The binder covers a largely helical surface of a bacterial MmcQ-like protein, where exposed hydrophobic side chains lie beside charged residues and a lysine-rich loop. The binder has 69 residues, arranged as three helices and a long tail. All structures and binding effects here are computed, not measured.

Target sequence: MQYQWIDKYCLSKKAAEKDYQIEWEATRYFVGGKIFAMVGGDKYKKSIITLKCEPIFGQFLRDENKNIVPGYHMNKKHWNSVYLEDDVPDNLLKQMIDMSYKLVLNSLSKKVQEEISKEI

Starting binder: SESHLEKMLRAVARLIRDGKLNQASRLARLYEALRNEDLAAAVQVGLEEEAEEGGSSSSFASYLDDDDQ

Co-folded model of the target and the binder:
Amino acid sequence: MQYQWIDKYCLSKKAAEKDYQIEWEATRYFVGGKIFAMVGGDKYKKSIITLKCEPIFGQFLRDENKNIVPGYHMNKKHWNSVYLEDDVPDNLLKQMIDMSYKLVLNSLSKKVQEEISKEI
Amino acid sequence: SESHLEKMLRAVARLIRDGKLNQASRLARLYEALRNEDLAAAVQVGLEEEAEEGGSSSSFASYLDDDDQ
Repeated sequence: MQYQWIDKYCLSKKAAEKDYQIEWEATRYFVGGKIFAMVGGDKYKKSIITLKCEPIFGQFLRDENKNIVPGYHMNKKHWNSVYLEDDVPDNLLKQMIDMSYKLVLNSLSKKVQEEISKEI
Repeated sequence: SESHLEKMLRAVARLIRDGKLNQASRLARLYEALRNEDLAAAVQVGLEEEAEEGGSSSSFASYLDDDDQ
């Protein structure tokens, strides 16, 4: 409920696009054709965001926060889901979104990364 | 309440006390990268952990390309 800014923040990332996946009931955010964030998709219909994370940071976050769990629908080693109904600081969420975007952007070919860097 | 960065610093101290110096070093580097908003440095910490755990070359591409499902 306090996280209505997430859609705008994800779309503020360069070349970001979104769609809605009906079977997962999730909004997915893409850069260069790869997902960097997904909102929704918990089969219990709780509000979640799922993000890619550096593995050491991801493990630390799970150890320190009961509301951060291994990712839903995604590879559980590097993706984490955050339950948005609990108190999670906005600055932590922004940092996680930024890291997820950076990781996924870096996974794109160098050509695609260069094309994205030229967009205005 | 306490920020995630403050919690990270305390976790580093716990790892040092427990003699887990390699883990403490990695978490400390991650803390410094995140405190300085240096996402490239933060991602690099993960790459180094993948290589060390693999024993053979776990590629940077494997870490970056595992978002398929």

Each candidate is built from the current lead, initially the starting binder, and compared with it.

## Candidate 1: L30I

Leu30, in the binder's second helix, rests against target Phe57. With isoleucine there, the design comes out ahead in the prediction and becomes the current lead. Ile30 keeps Phe57 and also reaches target Glu54. The binder shifts, and its Arg26 forms a salt bridge with Glu54 while its Glu49 no longer crowds that like charge. Branching nearer the backbone may seat the helix so that these charges pair better.

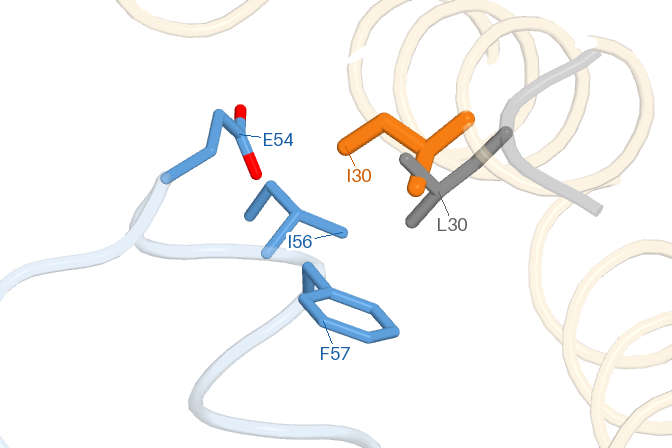
L30I beside target Glu54, Ile56 and Phe57, with the old side chain gray, the new one orange and target residues blue. In every panel, a dashed line is a polar contact in that particular model; the text goes by what most predictions agree on, which may be fewer bonds.

## Candidate 2: M8R

Binder Met8, in the first helix, lies against target Phe57 and Phe60. Predicted affinity is lower with arginine. Arg8 finds no stable partner and the binder docks differently, probably because this aromatic patch suits a hydrophobic side chain better than a charge.

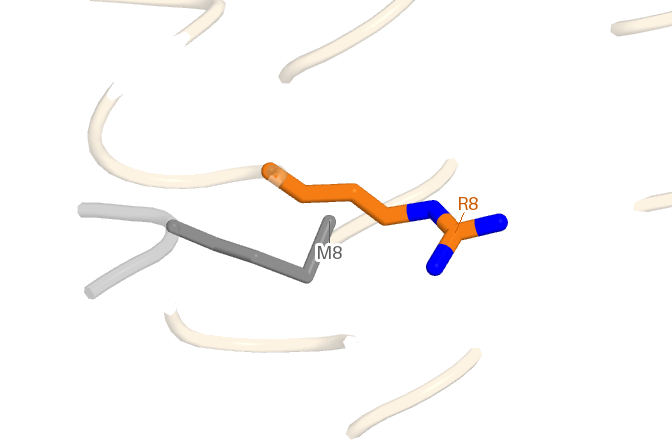
M8R, with the old binder overlaid on the new pose.

## Candidate 3: K7R

Nearby, binder Lys7 touches target Phe60 and Glu64. The calculation disfavors arginine. Arg7 keeps the charge and both partners, so its own contacts do not explain the result. Elsewhere, binder Leu27 gains target Ile56 and binder Leu47 loses target Leu103.

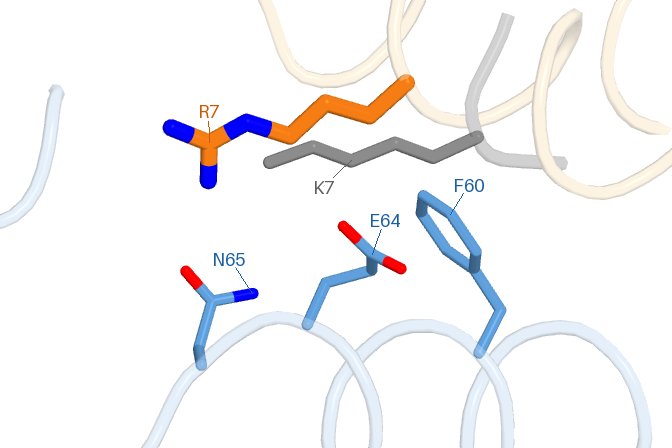
K7R with target Phe60, Glu64 and Asn65.

## Candidate 4: G46E

Gly46, in the binder's third helix, only grazes target Glu54 and Leu103. Glutamate is expected to hurt greatly. The binder adopts another orientation, leaving Glu46 without a lasting contact. Added bulk and a negative charge beside Glu54 are both plausible causes.

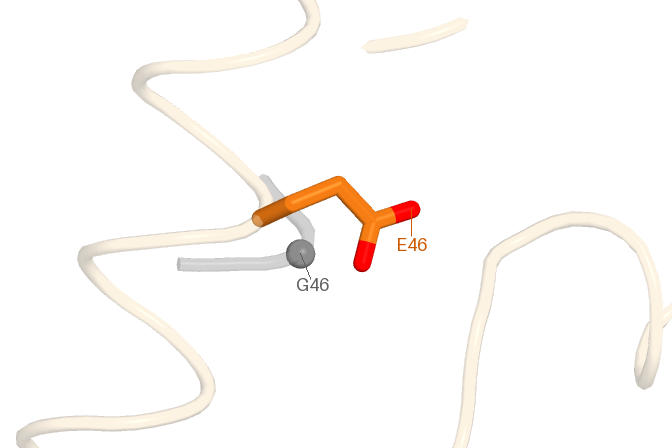
G46E, with the old binder overlaid on the new pose.

## Candidate 5: S58N+L64D

In the binder's tail, Ser58 has no steady partner and Leu64 leans on target Lys34. The pair is favored by the calculation, and both edits enter the current lead. Asn58 makes no consistent contact here, Asp64 brushes target His73 and Met74, and binder Asp67 gains a salt bridge to target Lys76. A more acidic tail may suit this basic loop, but neither edit can be credited alone.

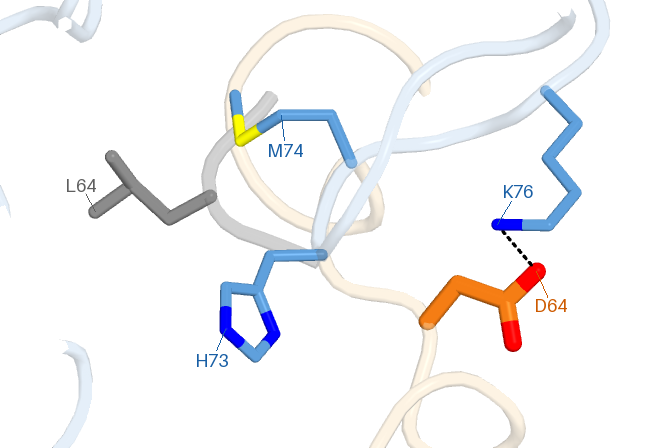
L64D near target His73, Met74 and Lys76, with the old binder overlaid on the new pose.

## Candidate 6: E50Y

Binder Glu50, in the third helix, forms a salt bridge with target Lys52 and touches His78. Tyrosine comes out far behind in the prediction. The ring contacts both residues but cannot supply the charge pair. The binder also moves, and its Glu49 loses a hydrogen bond to His78 and its Asp67 the bridge to Lys76. Charge probably matters more here than contact area.

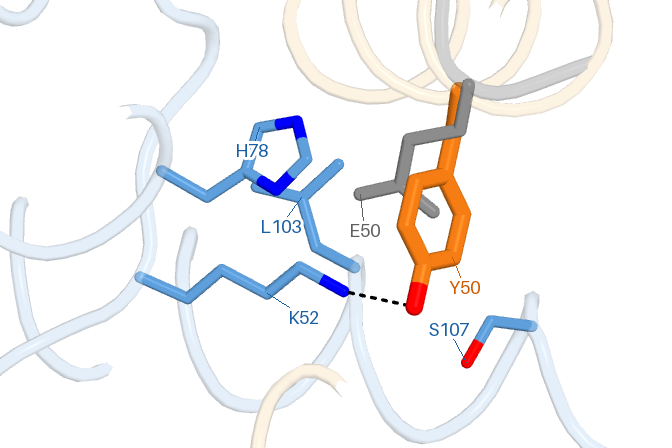
E50Y with target Lys52, His78, Leu103 and Ser107.

## Candidate 7: E49R

Binder Glu49 sits against target Pro55, pairs with Lys77 and hydrogen-bonds to His78. Reversing its charge makes predicted affinity much lower. Arg49 keeps Pro55, but the binder is displaced and the Asp67 salt bridge goes again. The likely cause is that attraction to Lys77 has become repulsion.

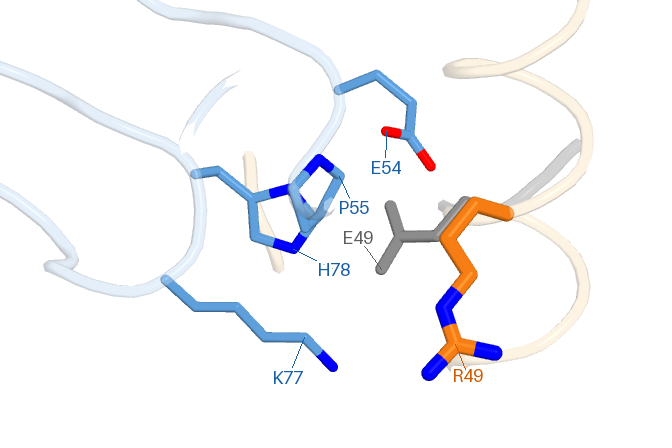
E49R with target Glu54, Pro55, Lys77 and His78.

## Candidate 8: D67S

Binder Asp67 touches target Tyr72, hydrogen-bonds to the His73 backbone and pairs with Lys76. Serine leaves the prediction about level, and the current lead stands. Ser67 holds none of these contacts, which suggests that they add little, perhaps because the tail is mobile and exposed to water.

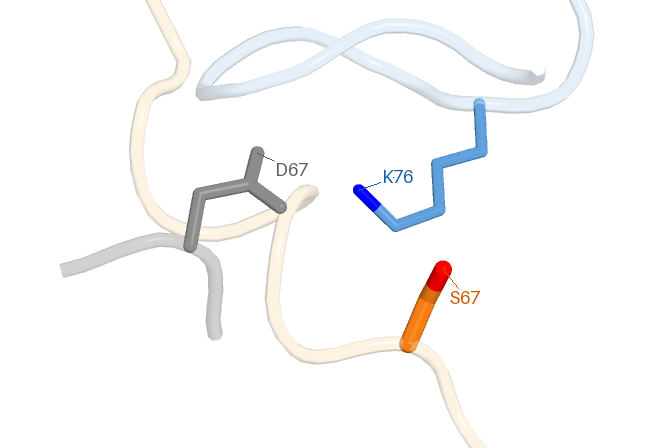
D67S near target Lys76, with the old binder overlaid on the new pose.

## Candidate 9: R26K+L47I

Binder Arg26 pairs with target Glu54 and lies along Ile56, while binder Leu47 meets target Leu103 and Asn106. Predicted affinity is essentially unchanged, and neither edit is kept. Lys26 only skims its partners, and Ile47 retains just Asn106. The weakened contacts may be dispensable, or offset by a new one between binder Phe60 and target Met74.

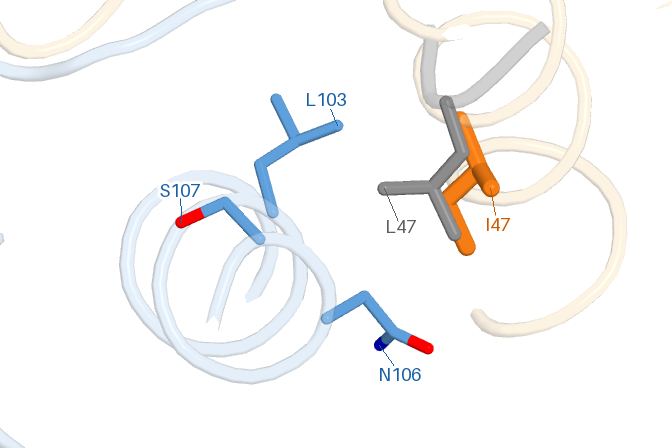
L47I with target Leu103, Asn106 and Ser107.

## Candidate 10: L47A

This edit trims binder Leu47, which touches target Leu103 and Asn106, to a methyl group. The calculation shows no clear preference, so leucine stays. Ala47 has no steady contact, again suggesting that this position contributes little, though a different docking arrangement clouds the comparison.

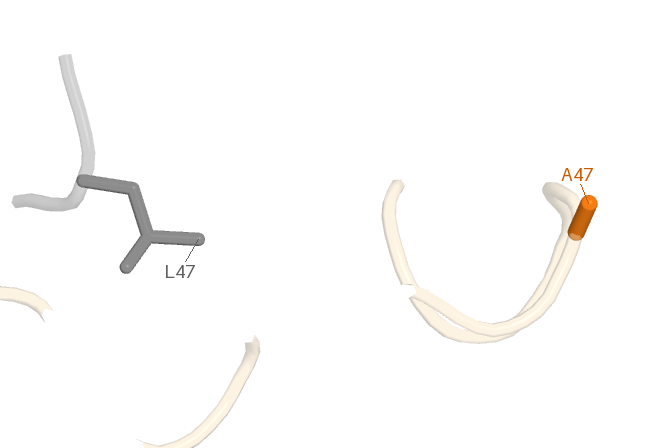
L47A, with the old binder overlaid on the new pose.

## Candidate 11: Q23R

Binder Gln23, in the second helix, contacts target Ile56. Arginine is strongly disfavored by the calculation. It still reaches Ile56, but the binder slides, separating its Arg26 from target Glu54 and its Val43 from target Met99. The longer, charged side chain may disturb the overall fit.

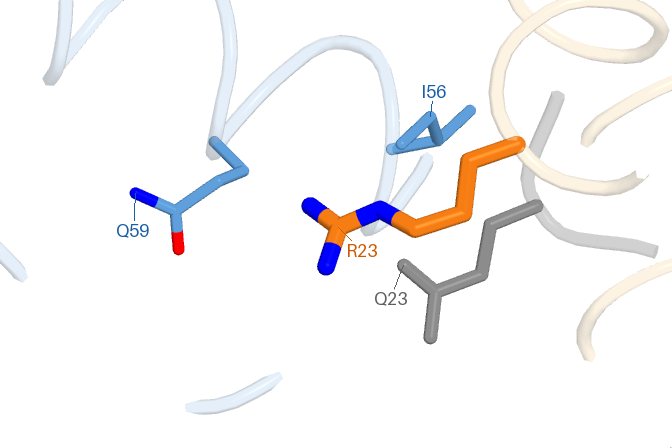
Q23R with target Ile56 and Gln59.

## Candidate 12: G46Y

Here an aromatic ring replaces binder Gly46 and its faint contact with target Glu54 and Leu103. The design comes out behind in the prediction. Tyr46 touches target Lys52, Glu54, Pro55, His78 and Leu103, but the binder shifts, and its His4, Lys7 and Gln23 lose target Phe60, Glu64 and Ile56, respectively. As with glutamate, there may be too little room for a side chain without moving the helices.

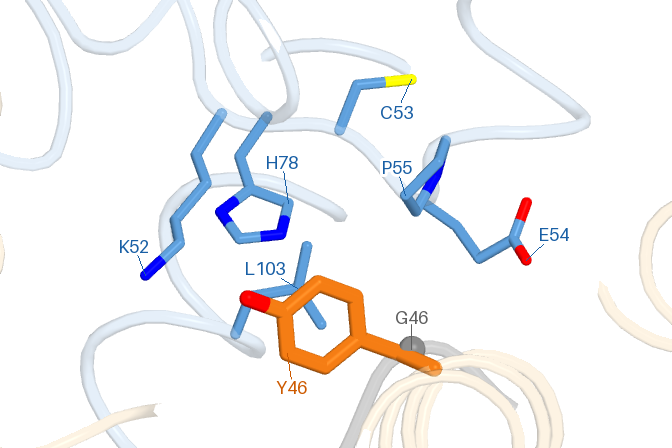
G46Y with target Lys52, Cys53, Glu54, Pro55, His78 and Leu103.

## Candidate 13: G46S+Y63F

Binder Gly46 skirts target Glu54 and Leu103, and binder Tyr63 lightly touches target His73, Met74 and Asn75. Together the edits are expected to hurt substantially. Ser46 meets Glu54, Phe63 has no stable partner, and the binder settles slightly differently. Crowding at position 46 would fit the earlier candidates, but the lost tyrosine hydroxyl could also be responsible.

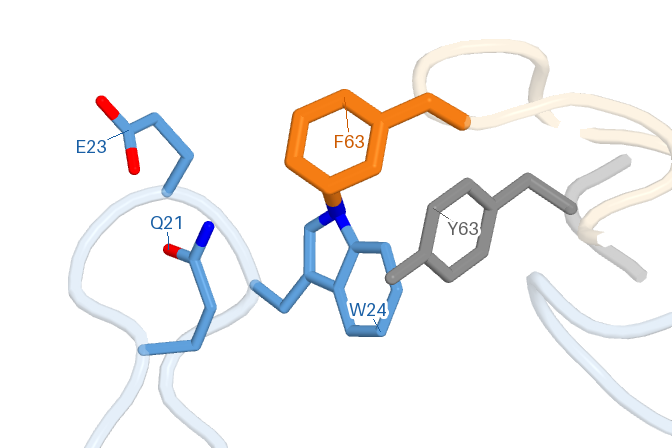
Y63F near target Gln21, Glu23 and Trp24, with the old binder overlaid on the new pose.

## Candidate 14: H4M

Binder His4, early in the first helix, rests on target Phe60. Predicted affinity is higher with methionine, and this design becomes the current lead. Met4 has the same partner, so the gain may come from a flexible, nonpolar side chain fitting the ring better than polar histidine does.

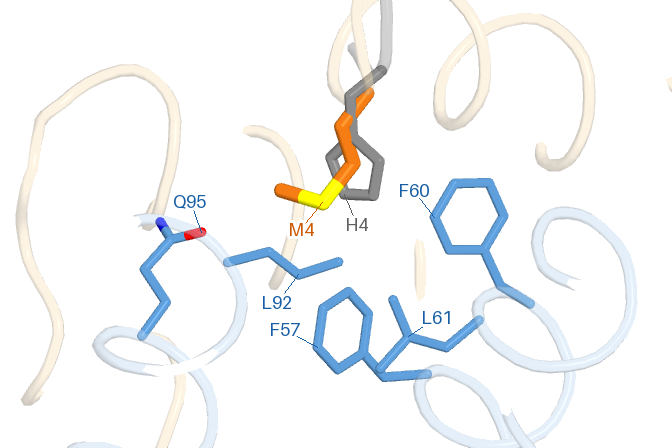
H4M with target Phe57, Phe60, Leu61, Leu92 and Gln95.

## Candidate 15: F60L

The binder's own Phe60 lies in the tail, with no persistent target contact. Leucine is expected neither to help nor to hurt, and is not kept. Leu60 also stays free, consistent with a position outside the interface, although binder Tyr63 picks up target Ile35.

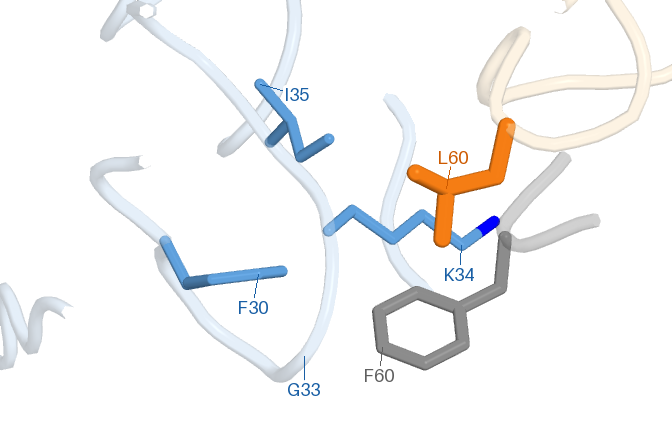
Binder edit F60L with target Phe30, Gly33, Lys34 and Ile35.

## Candidate 16: L9E+S57A

Binder Leu9 has no steady hold on the target, and binder Ser57 touches target His78. The pair comes out about even in the prediction and is not carried forward. Neither new residue makes a lasting contact, so both positions seem peripheral.

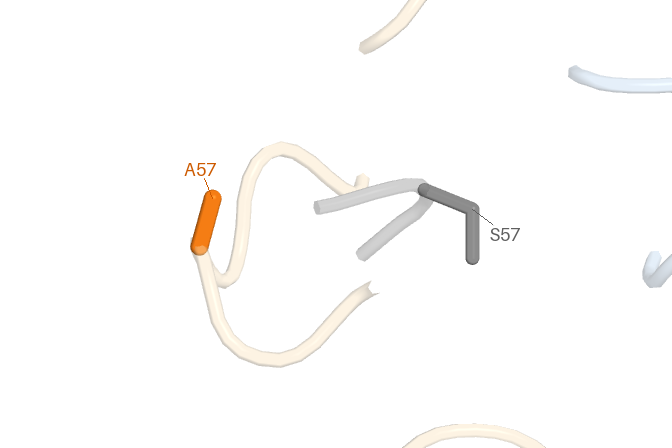
S57A, with the old binder overlaid on the new pose.

## What the target wants

The best design is candidate 14, carrying H4M+L30I+S58N+L64D. It comes out far ahead of the starting binder in the prediction, with a confidently modelled interface.

Final binder: SESMLEKMLRAVARLIRDGKLNQASRLARIYEALRNEDLAAAVQVGLEEEAEEGGSSNSFASYDDDDDQ

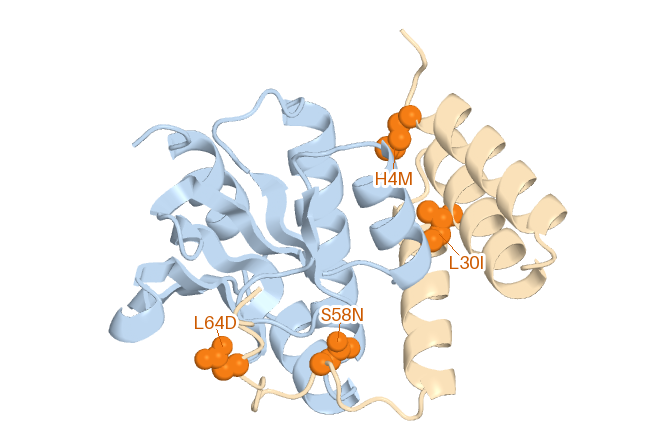
The final complex, with the target pale blue, the binder pale orange and the side chains changed from the start as orange spheres.

The predictions favor hydrophobic cover for target Phe57 and Phe60: methionine at binder positions 4 and 8 and isoleucine at 30, supported in the model by Ala11, Leu27 and Leu34. Binder Leu39 and Val43 cover the target helix bearing Lys102, though neither was varied.

Around this core, the predictions favor acidic residues at binder positions 49 and 50, facing target Lys77 and Lys52. They prefer lysine at 7, glutamine at 23 and glycine at 46 to the alternatives tried. Binder positions 47, 60 and 67 appear tolerant, and Asn58 and Asp64 are supported only as a pair.

The calculation argues against putting a charge on the aromatic patch, giving up either of those helical glutamates, or adding bulk at position 46, even when that bulk makes new contacts.